# Design review: a minibinder for a DUF5678 domain-containing protein

The target was a DUF5678 domain-containing protein.

Target sequence: MTKFERLNSVLGYEFDRYVMEHPDFAEKIPPGAIVVLQMEGEDAFNKWARNIAELHRGKDEPILFVQVKGLRPPKSRLIRPVISKSA

Starting binder sequence: SLEEELEEYAKDPDADDEFEYVFFELMFEVIDEAEKEGLATVDNVADALLGRMSQLMQDKLKRILEEREKFQEEAYYKSIDPIFDTILEKLQ

Predicted complex (target, then binder):
Amino acid sequence: MTKFERLNSVLGYEFDRYVMEHPDFAEKIPPGAIVVLQMEGEDAFNKWARNIAELHRGKDEPILFVQVKGLRPPKSRLIRPVISKSA
Amino acid sequence: SLEEELEEYAKDPDADDEFEYVFFELMFEVIDEAEKEGLATVDNVADALLGRMSQLMQDKLKRILEEREKFQEEAYYKSIDPIFDTILEKLQ
């Protein structure tokens, strides 16, 4: 079901960005791990993600479960907004 | 349109973040359309997505996805993404 693939793509992308930005966190990832994102409150997605990872894991590849509480909302796209007293 | 925005960001070498953001918006639109038609498979979504992209957009997407794979290799982890894996296969 592509709704799970959509969430998985967003989470995986944001995880890669987080690892890139946080070397101290990156050092805690076991070498060769298959990272499986799990999101609080998303039971159906979490089950799907575990199953897809098991289908793709190689022999002796560890699976690392990464729990997240959610995604931060996107930042505002307004560039330097200025309030004026009149039109 | 999303395609026009994506093309503009594809031309700008300093706009990778903006390109990625618009690309996700386009992907969500393609998925939503495929679901309405009962055709939402990973393969159909990948085909539909690439069919809306110019060669310049596809080249930039390929570079971005390959750089992510290289980063994961250098960081000694991997993740499973059926959509991005399928896109990369089609762009080979």
């Amino acid at each position: 079901m592509t709704k799970f693939e959509r969430l998985n793509s967003v989470l995986g992308y944001e995880f890669d960005r987080y690892v890139m930005e946080h070397p101290d966190f990156a050092e805690k990832i076991p070498p060769g791990a298959i990272v499986v994102l799990q999101m609080e409150g998303e039971d159906a997605f979490n089950k799907w993600a575990r199953n897809i990872a098991e289908l793709h894991r190689g022999k002796d590849e560890p699976i690392l479960f990464v729990q997240v509480k959610g995604l931060r909302p996107p930042k505002s796209r307004l560039i330097r907004p200025v309030i004026s007293k009149s039109a | 349109s999303l395609e026009e925005e994506l093309e503009e960001y594809a031309k700008d070498p300093d706009a990778d973040d903006e390109f990625e953001y618009v690309f996700f918006e386009l992907m969500f639109e393609v998925i939503d359309e495929a679901e309405k038609e009962g055709l939402a498979t990973v393969d159909n979504v990948a085909d539909a997505l690439l069919g809306r992209m110019s060669q310049l957009m596809q080249d930039k997407l390929k570079r971005i996805l390959e750089e992510r794979e290289k980063f994961q290799e250098e960081a000694y982890y991997k993740s499973i993404d059926p959509i991005f894996d399928t896109i990369l296969e089609k762009l080979q």

All structures and binding effects described here came from computation, not measurement.

## Around target Glu5, Arg6 and Asp16

The first variant changed binder aspartate 32 to lysine and isoleucine 83 to threonine. Asp32 had formed a salt bridge with target Arg6, and Ile83 had rested against target Glu5. Together, the changes were predicted to disfavor complex formation. No reliable pose emerged; lysine may have repelled Arg6, but neither change was tested alone.

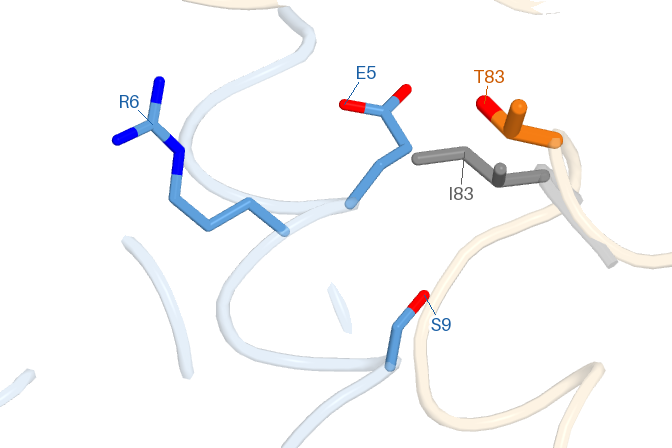
Isoleucine 83 (gray) to threonine (orange), overlaid on the baseline pose, with target Glu5, Arg6 and Ser9 in blue. Each close-up shows one of several predicted models, with close polar atoms joined by dashes; a bond that most other predictions lack is treated as absent in the text.

Valine 42 to threonine and isoleucine 83 to methionine replaced two binder residues lying against target Glu5. With both in the sequence, predicted affinity was higher, and this variant became the baseline. Thr42 hydrogen-bonded to Glu5, Met83 only grazed target Glu5 and Ser9, and binder Pro82 lost its Glu5 contact. A hydroxyl plausibly suited the carboxylate, though the credit belonged to the pair.

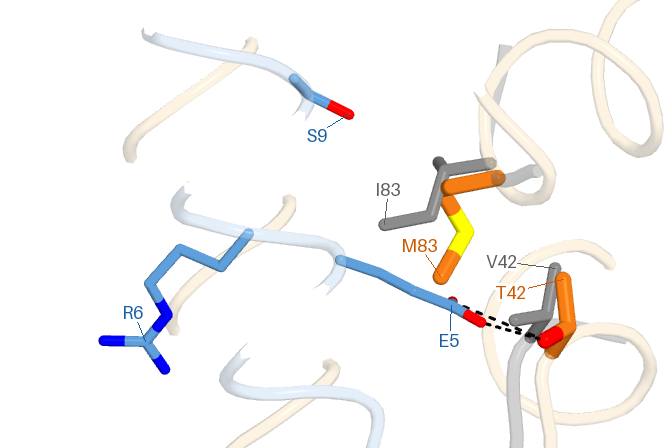
Valine 42 to threonine and isoleucine 83 to methionine, with target Glu5, Arg6 and Ser9.

Binder glutamine 72 to isoleucine replaced a residue that touched and hydrogen-bonded to target Asp16. The modelled complex formed far less readily. Its geometry was uncertain, but isoleucine probably left the carboxylate beside a surface unable to donate a hydrogen bond.

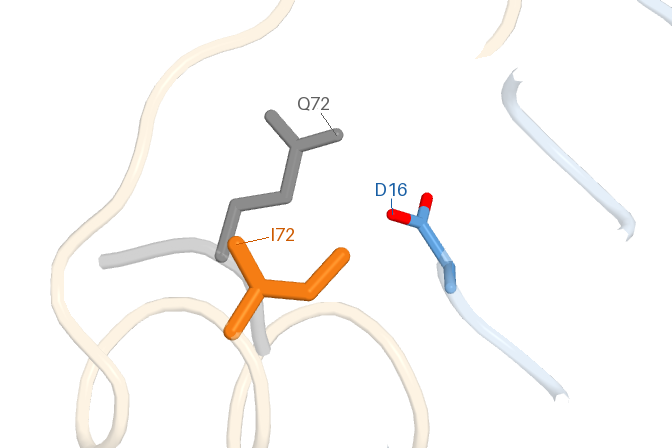
Glutamine 72 to isoleucine, with target Asp16.

Binder phenylalanine 28, which lay against target Arg6 and Val10, was changed to glutamate. Binding was expected to increase greatly over the baseline, and the change was carried forward. Glu28 gave up Val10 but stayed against Arg6 and formed a salt bridge with it, suggesting that charge pairing mattered more here than nonpolar bulk. Binder Phe24 and Met27 also gained contacts with Arg6, and binder Asp17 with target Tyr13, while binder Glu35 and Lys78 lost theirs with target Thr2 and Ile34, respectively.

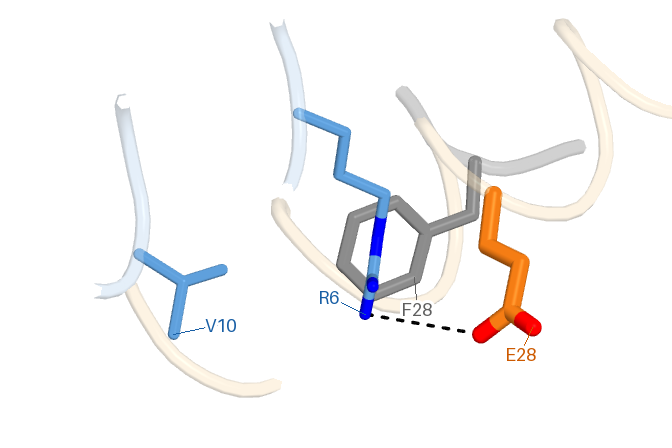
Phenylalanine 28 to glutamate, with target Arg6 and Val10.

The next variant combined binder glutamate 18 to alanine with methionine 83 to isoleucine. Glu18 had brushed target Arg77, and Met83 by now sat against target Thr2 and Glu5. The pair was computed to strongly disfavor complex formation. Without a dependable pose, the cost of losing an acid near Arg77 could not be separated from that of losing methionine's reach.

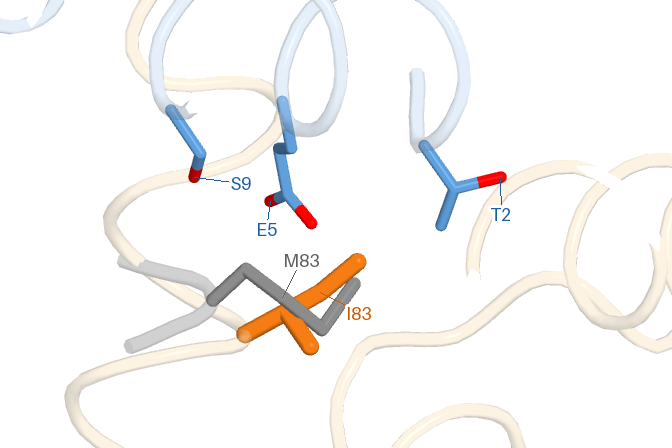
Methionine 83 to isoleucine, overlaid on the baseline pose, with target Thr2, Glu5 and Ser9.

Binder arginine 68, a salt-bridge partner of target Asp16, was changed to tyrosine. With tyrosine in place, predicted affinity was much lower. The binder could not be placed reliably, probably because a neutral ring could not supply the countercharge.

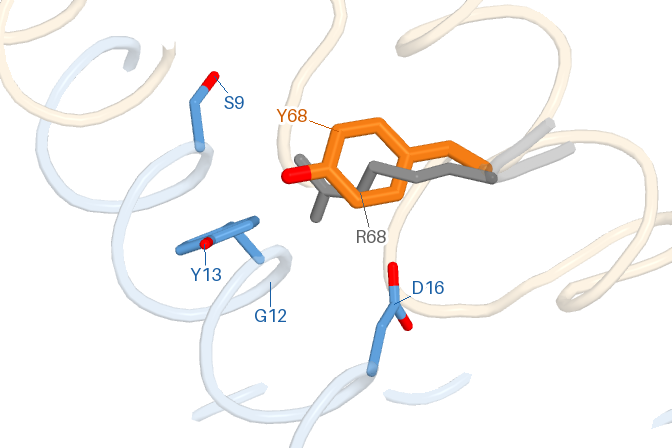
Arginine 68 to tyrosine, overlaid on the baseline pose, with target Ser9, Gly12, Tyr13 and Asp16.

Binder threonine 42 to asparagine altered a residue that touched and hydrogen-bonded to target Glu5. Upon this change, the complex was predicted to form much less readily. No clear pose resulted. Asparagine can also donate hydrogen bonds, so threonine's compact, branched shape, which valine shares, may have mattered too.

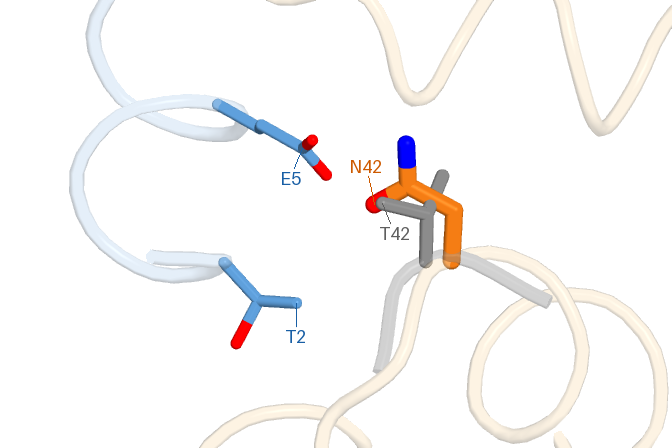
Threonine 42 to asparagine, overlaid on the baseline pose, with target Thr2 and Glu5.

## The binder's loop and second helix

Binder tyrosine 77 was changed to isoleucine. The tyrosine had nestled among target Phe15, Val19, Ile29 and Val35 and hydrogen-bonded to target Asp16. Binding was expected to decrease relative to the baseline. Of those partners, Ile77 kept only Val35, apparently being too short to fill the pocket, and contacts also shifted at binder Phe24 and Lys78.

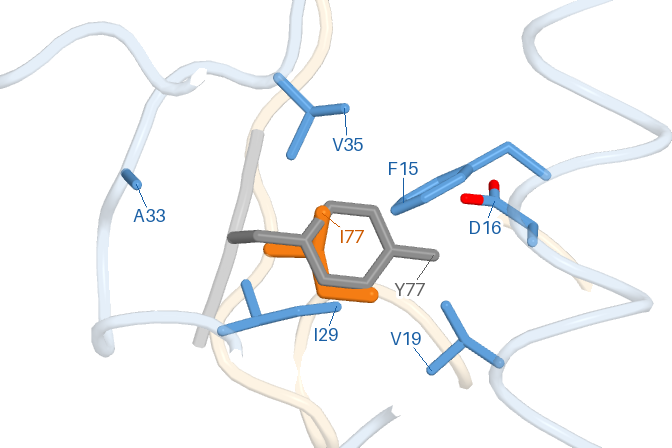
Tyrosine 77 to isoleucine, with target Phe15, Asp16, Val19, Ile29 and Val35.

Binder methionine 27, which leaned on target Arg6, was changed to aspartate. This was predicted to weigh heavily against complex formation. There was no trustworthy pose, but a short, charged side chain may have been costly to bury, even near an arginine.

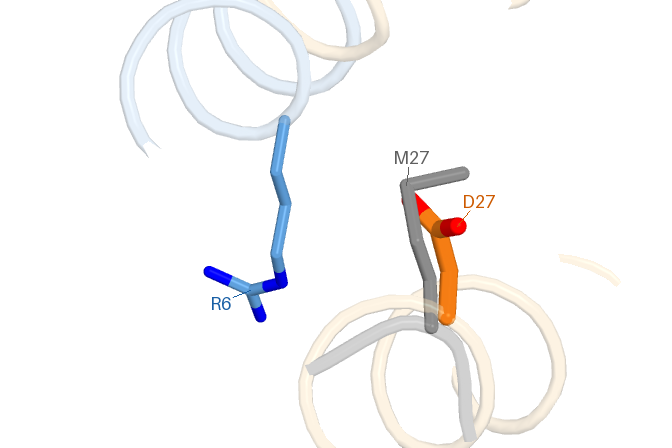
Methionine 27 to aspartate, overlaid on the baseline pose, with target Arg6.

Binder methionine 27 to tyrosine put a ring at the same contact with target Arg6. Computed affinity was far lower, and the pose was again unresolved. Taken with aspartate, this suggested that the position needed a flexible, nonpolar chain.

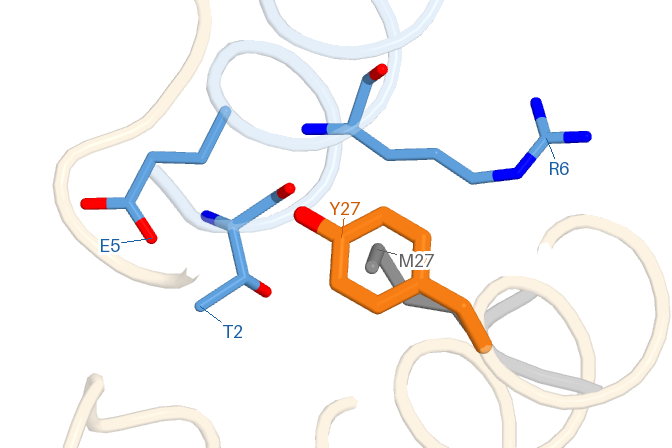
Methionine 27 to tyrosine, overlaid on the baseline pose, with target Thr2, Glu5 and Arg6.

Binder aspartate 17 to tryptophan replaced a residue that hydrogen-bonded to target Tyr13 and formed a salt bridge with target Arg17. The modelled complex formed less readily. Trp17 lay against the arginine, which apparently did not repay the loss of both polar interactions.

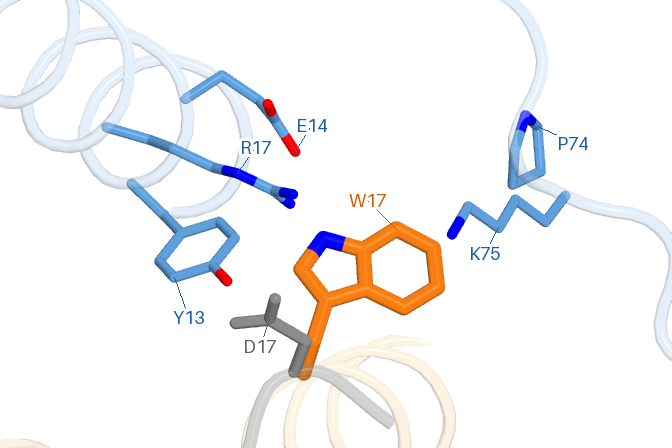
Aspartate 17 to tryptophan, with target Tyr13, Glu14 and Arg17.

Binder tyrosine 77 to glutamate returned to the residue that filled the target's nonpolar pocket and bonded to its Asp16. Binding was expected to fall far below the baseline. No convincing pose was found. A carboxylate probably suited neither the pocket nor the neighboring acid, which would explain why isoleucine had cost less.

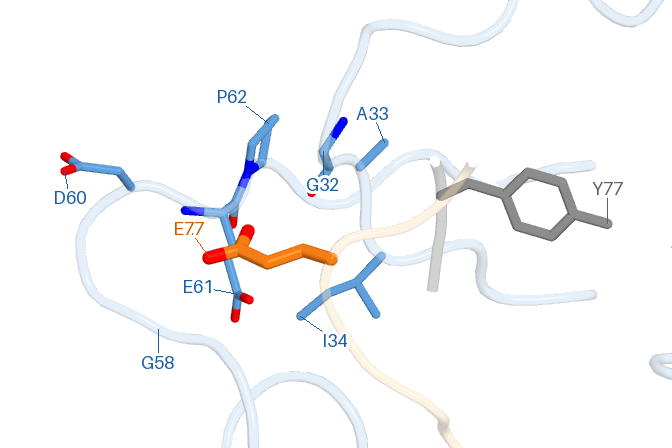
Tyrosine 77 to glutamate, overlaid on the baseline pose, with target Gly32, Ala33, Ile34 and Glu61.

Binder phenylalanine 24 to methionine came with tyrosine 76 to valine. Phe24 had covered target Ser9, Val10 and Tyr13, while Tyr76 had touched target Pro31. The combination was predicted to strongly disfavor complex formation. Their backbone hydrogen bonds, to target Arg6 and Gly32 respectively, survived, and Val76 still met Pro31. However, Met24 lost Tyr13, and binder Ile31 lost Arg6. The missing ring at position 24 was a plausible cause, though no variant isolated it.

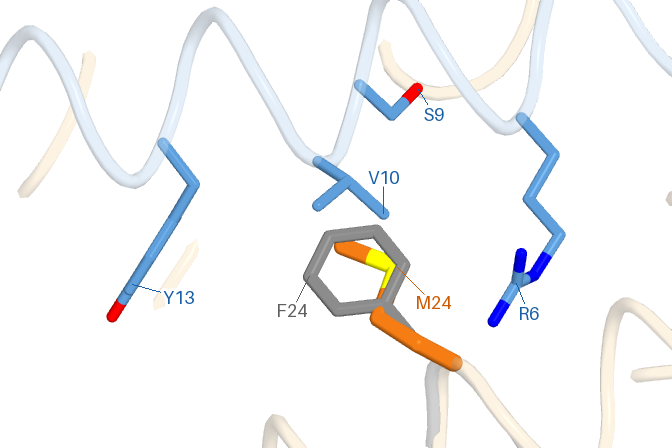
Phenylalanine 24 to methionine, with target Arg6, Ser9, Val10 and Tyr13.

## Around target Arg77, Ser9 and Tyr13

Binder tyrosine 9, which only skimmed target Arg77, was changed to glutamate. Predicted affinity was essentially unchanged, and the baseline stood. Glu9 made no lasting target contact, so the position was probably too peripheral for a useful salt bridge.

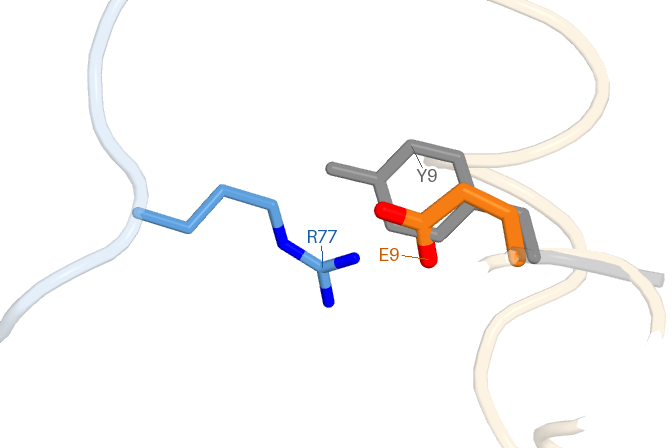
Tyrosine 9 to glutamate, with target Arg77.

Another variant paired binder aspartate 32 to lysine with aspartate 81 to glutamine. Asp32 now scarcely reached target Lys3, whereas Asp81 touched and hydrogen-bonded to target Ser9. The complex was computed to form far less readily. Its arrangement was uncertain; repulsion from the target's basic residues, disruption at Ser9, or both could have been responsible.

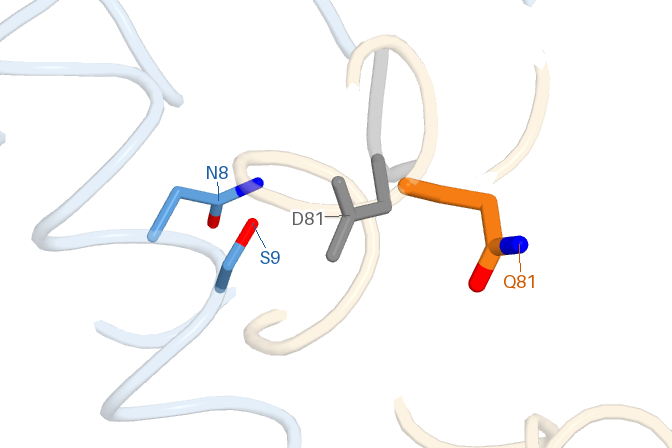
Aspartate 81 to glutamine, overlaid on the baseline pose, with target Asn8 and Ser9.

Binder glutamate 20, which rested on target Tyr13 and hydrogen-bonded to it, was changed to methionine. Binding was expected to rise sharply, and this variant became the baseline. The methionine stayed against Tyr13 without the hydrogen bond, and binder Asp17 added close contact with target Arg17. A nonpolar chain likely covered the ring at a lower desolvation cost than a carboxylate.

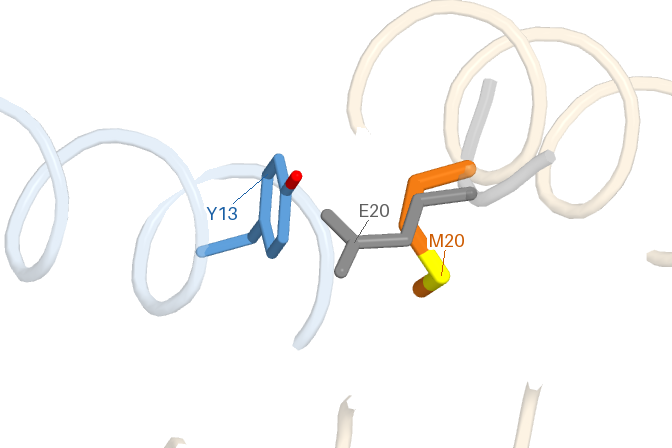
Glutamate 20 to methionine, with target Tyr13.

Binder tyrosine 21 to phenylalanine altered a residue that hydrogen-bonded to target Glu14 and Arg17. The change was predicted to leave complex formation about the same and was not kept. Phe21 had no persistent target contact, so those bonds may have been worth little more than bonds to water.

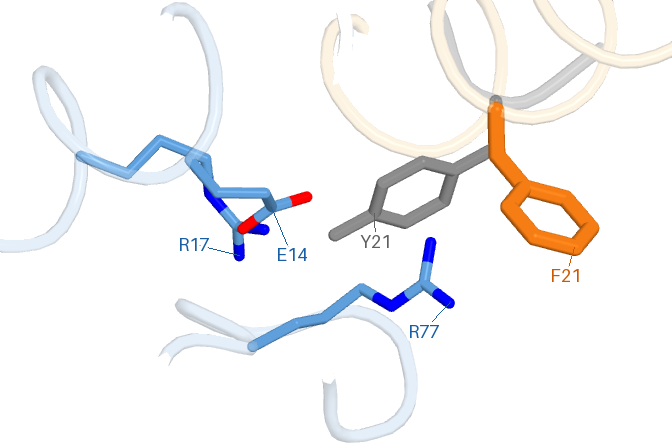
Tyrosine 21 to phenylalanine, with target Glu14, Arg17 and Arg77.

## The whole interface

The best design carried valine 42 to threonine, isoleucine 83 to methionine, phenylalanine 28 to glutamate and glutamate 20 to methionine. It ranked far above the start in predicted binding, with a confidently modelled interface.

Final binder sequence: SLEEELEEYAKDPDADDEFMYVFFELMEEVIDEAEKEGLATTDNVADALLGRMSQLMQDKLKRILEEREKFQEEAYYKSIDPMFDTILEKLQ

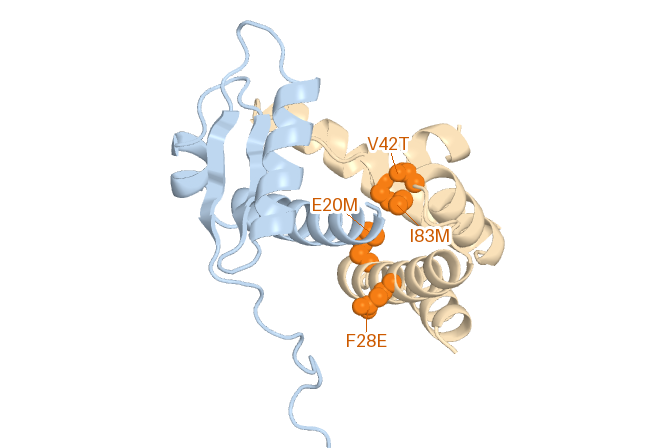
The final complex, with the target in pale blue, the binder in pale orange and side chains that differ from the start as orange spheres.

Along the binder's second helix, the predictions most clearly favored glutamate at 28 against target Arg6 and methionine at 20 against target Tyr13. They also favored flexible methionine at 27 and aspartate at 17, facing target Arg17. Elsewhere they preferred binder Thr42 at target Glu5, binder Arg68 and Gln72 as charged and polar partners for target Asp16, and binder Tyr77 in the adjoining nonpolar pocket. Support for binder Phe24, Asp81 and Met83 came only from paired changes.

The predictions disfavored removing the partners of target Asp16, placing an acid at binder position 27 or 77, or putting a large ring at 17 or 27. Lysine at 32 remained suspect, though never tested alone, while positions 9 and 21 tolerated the changes tried.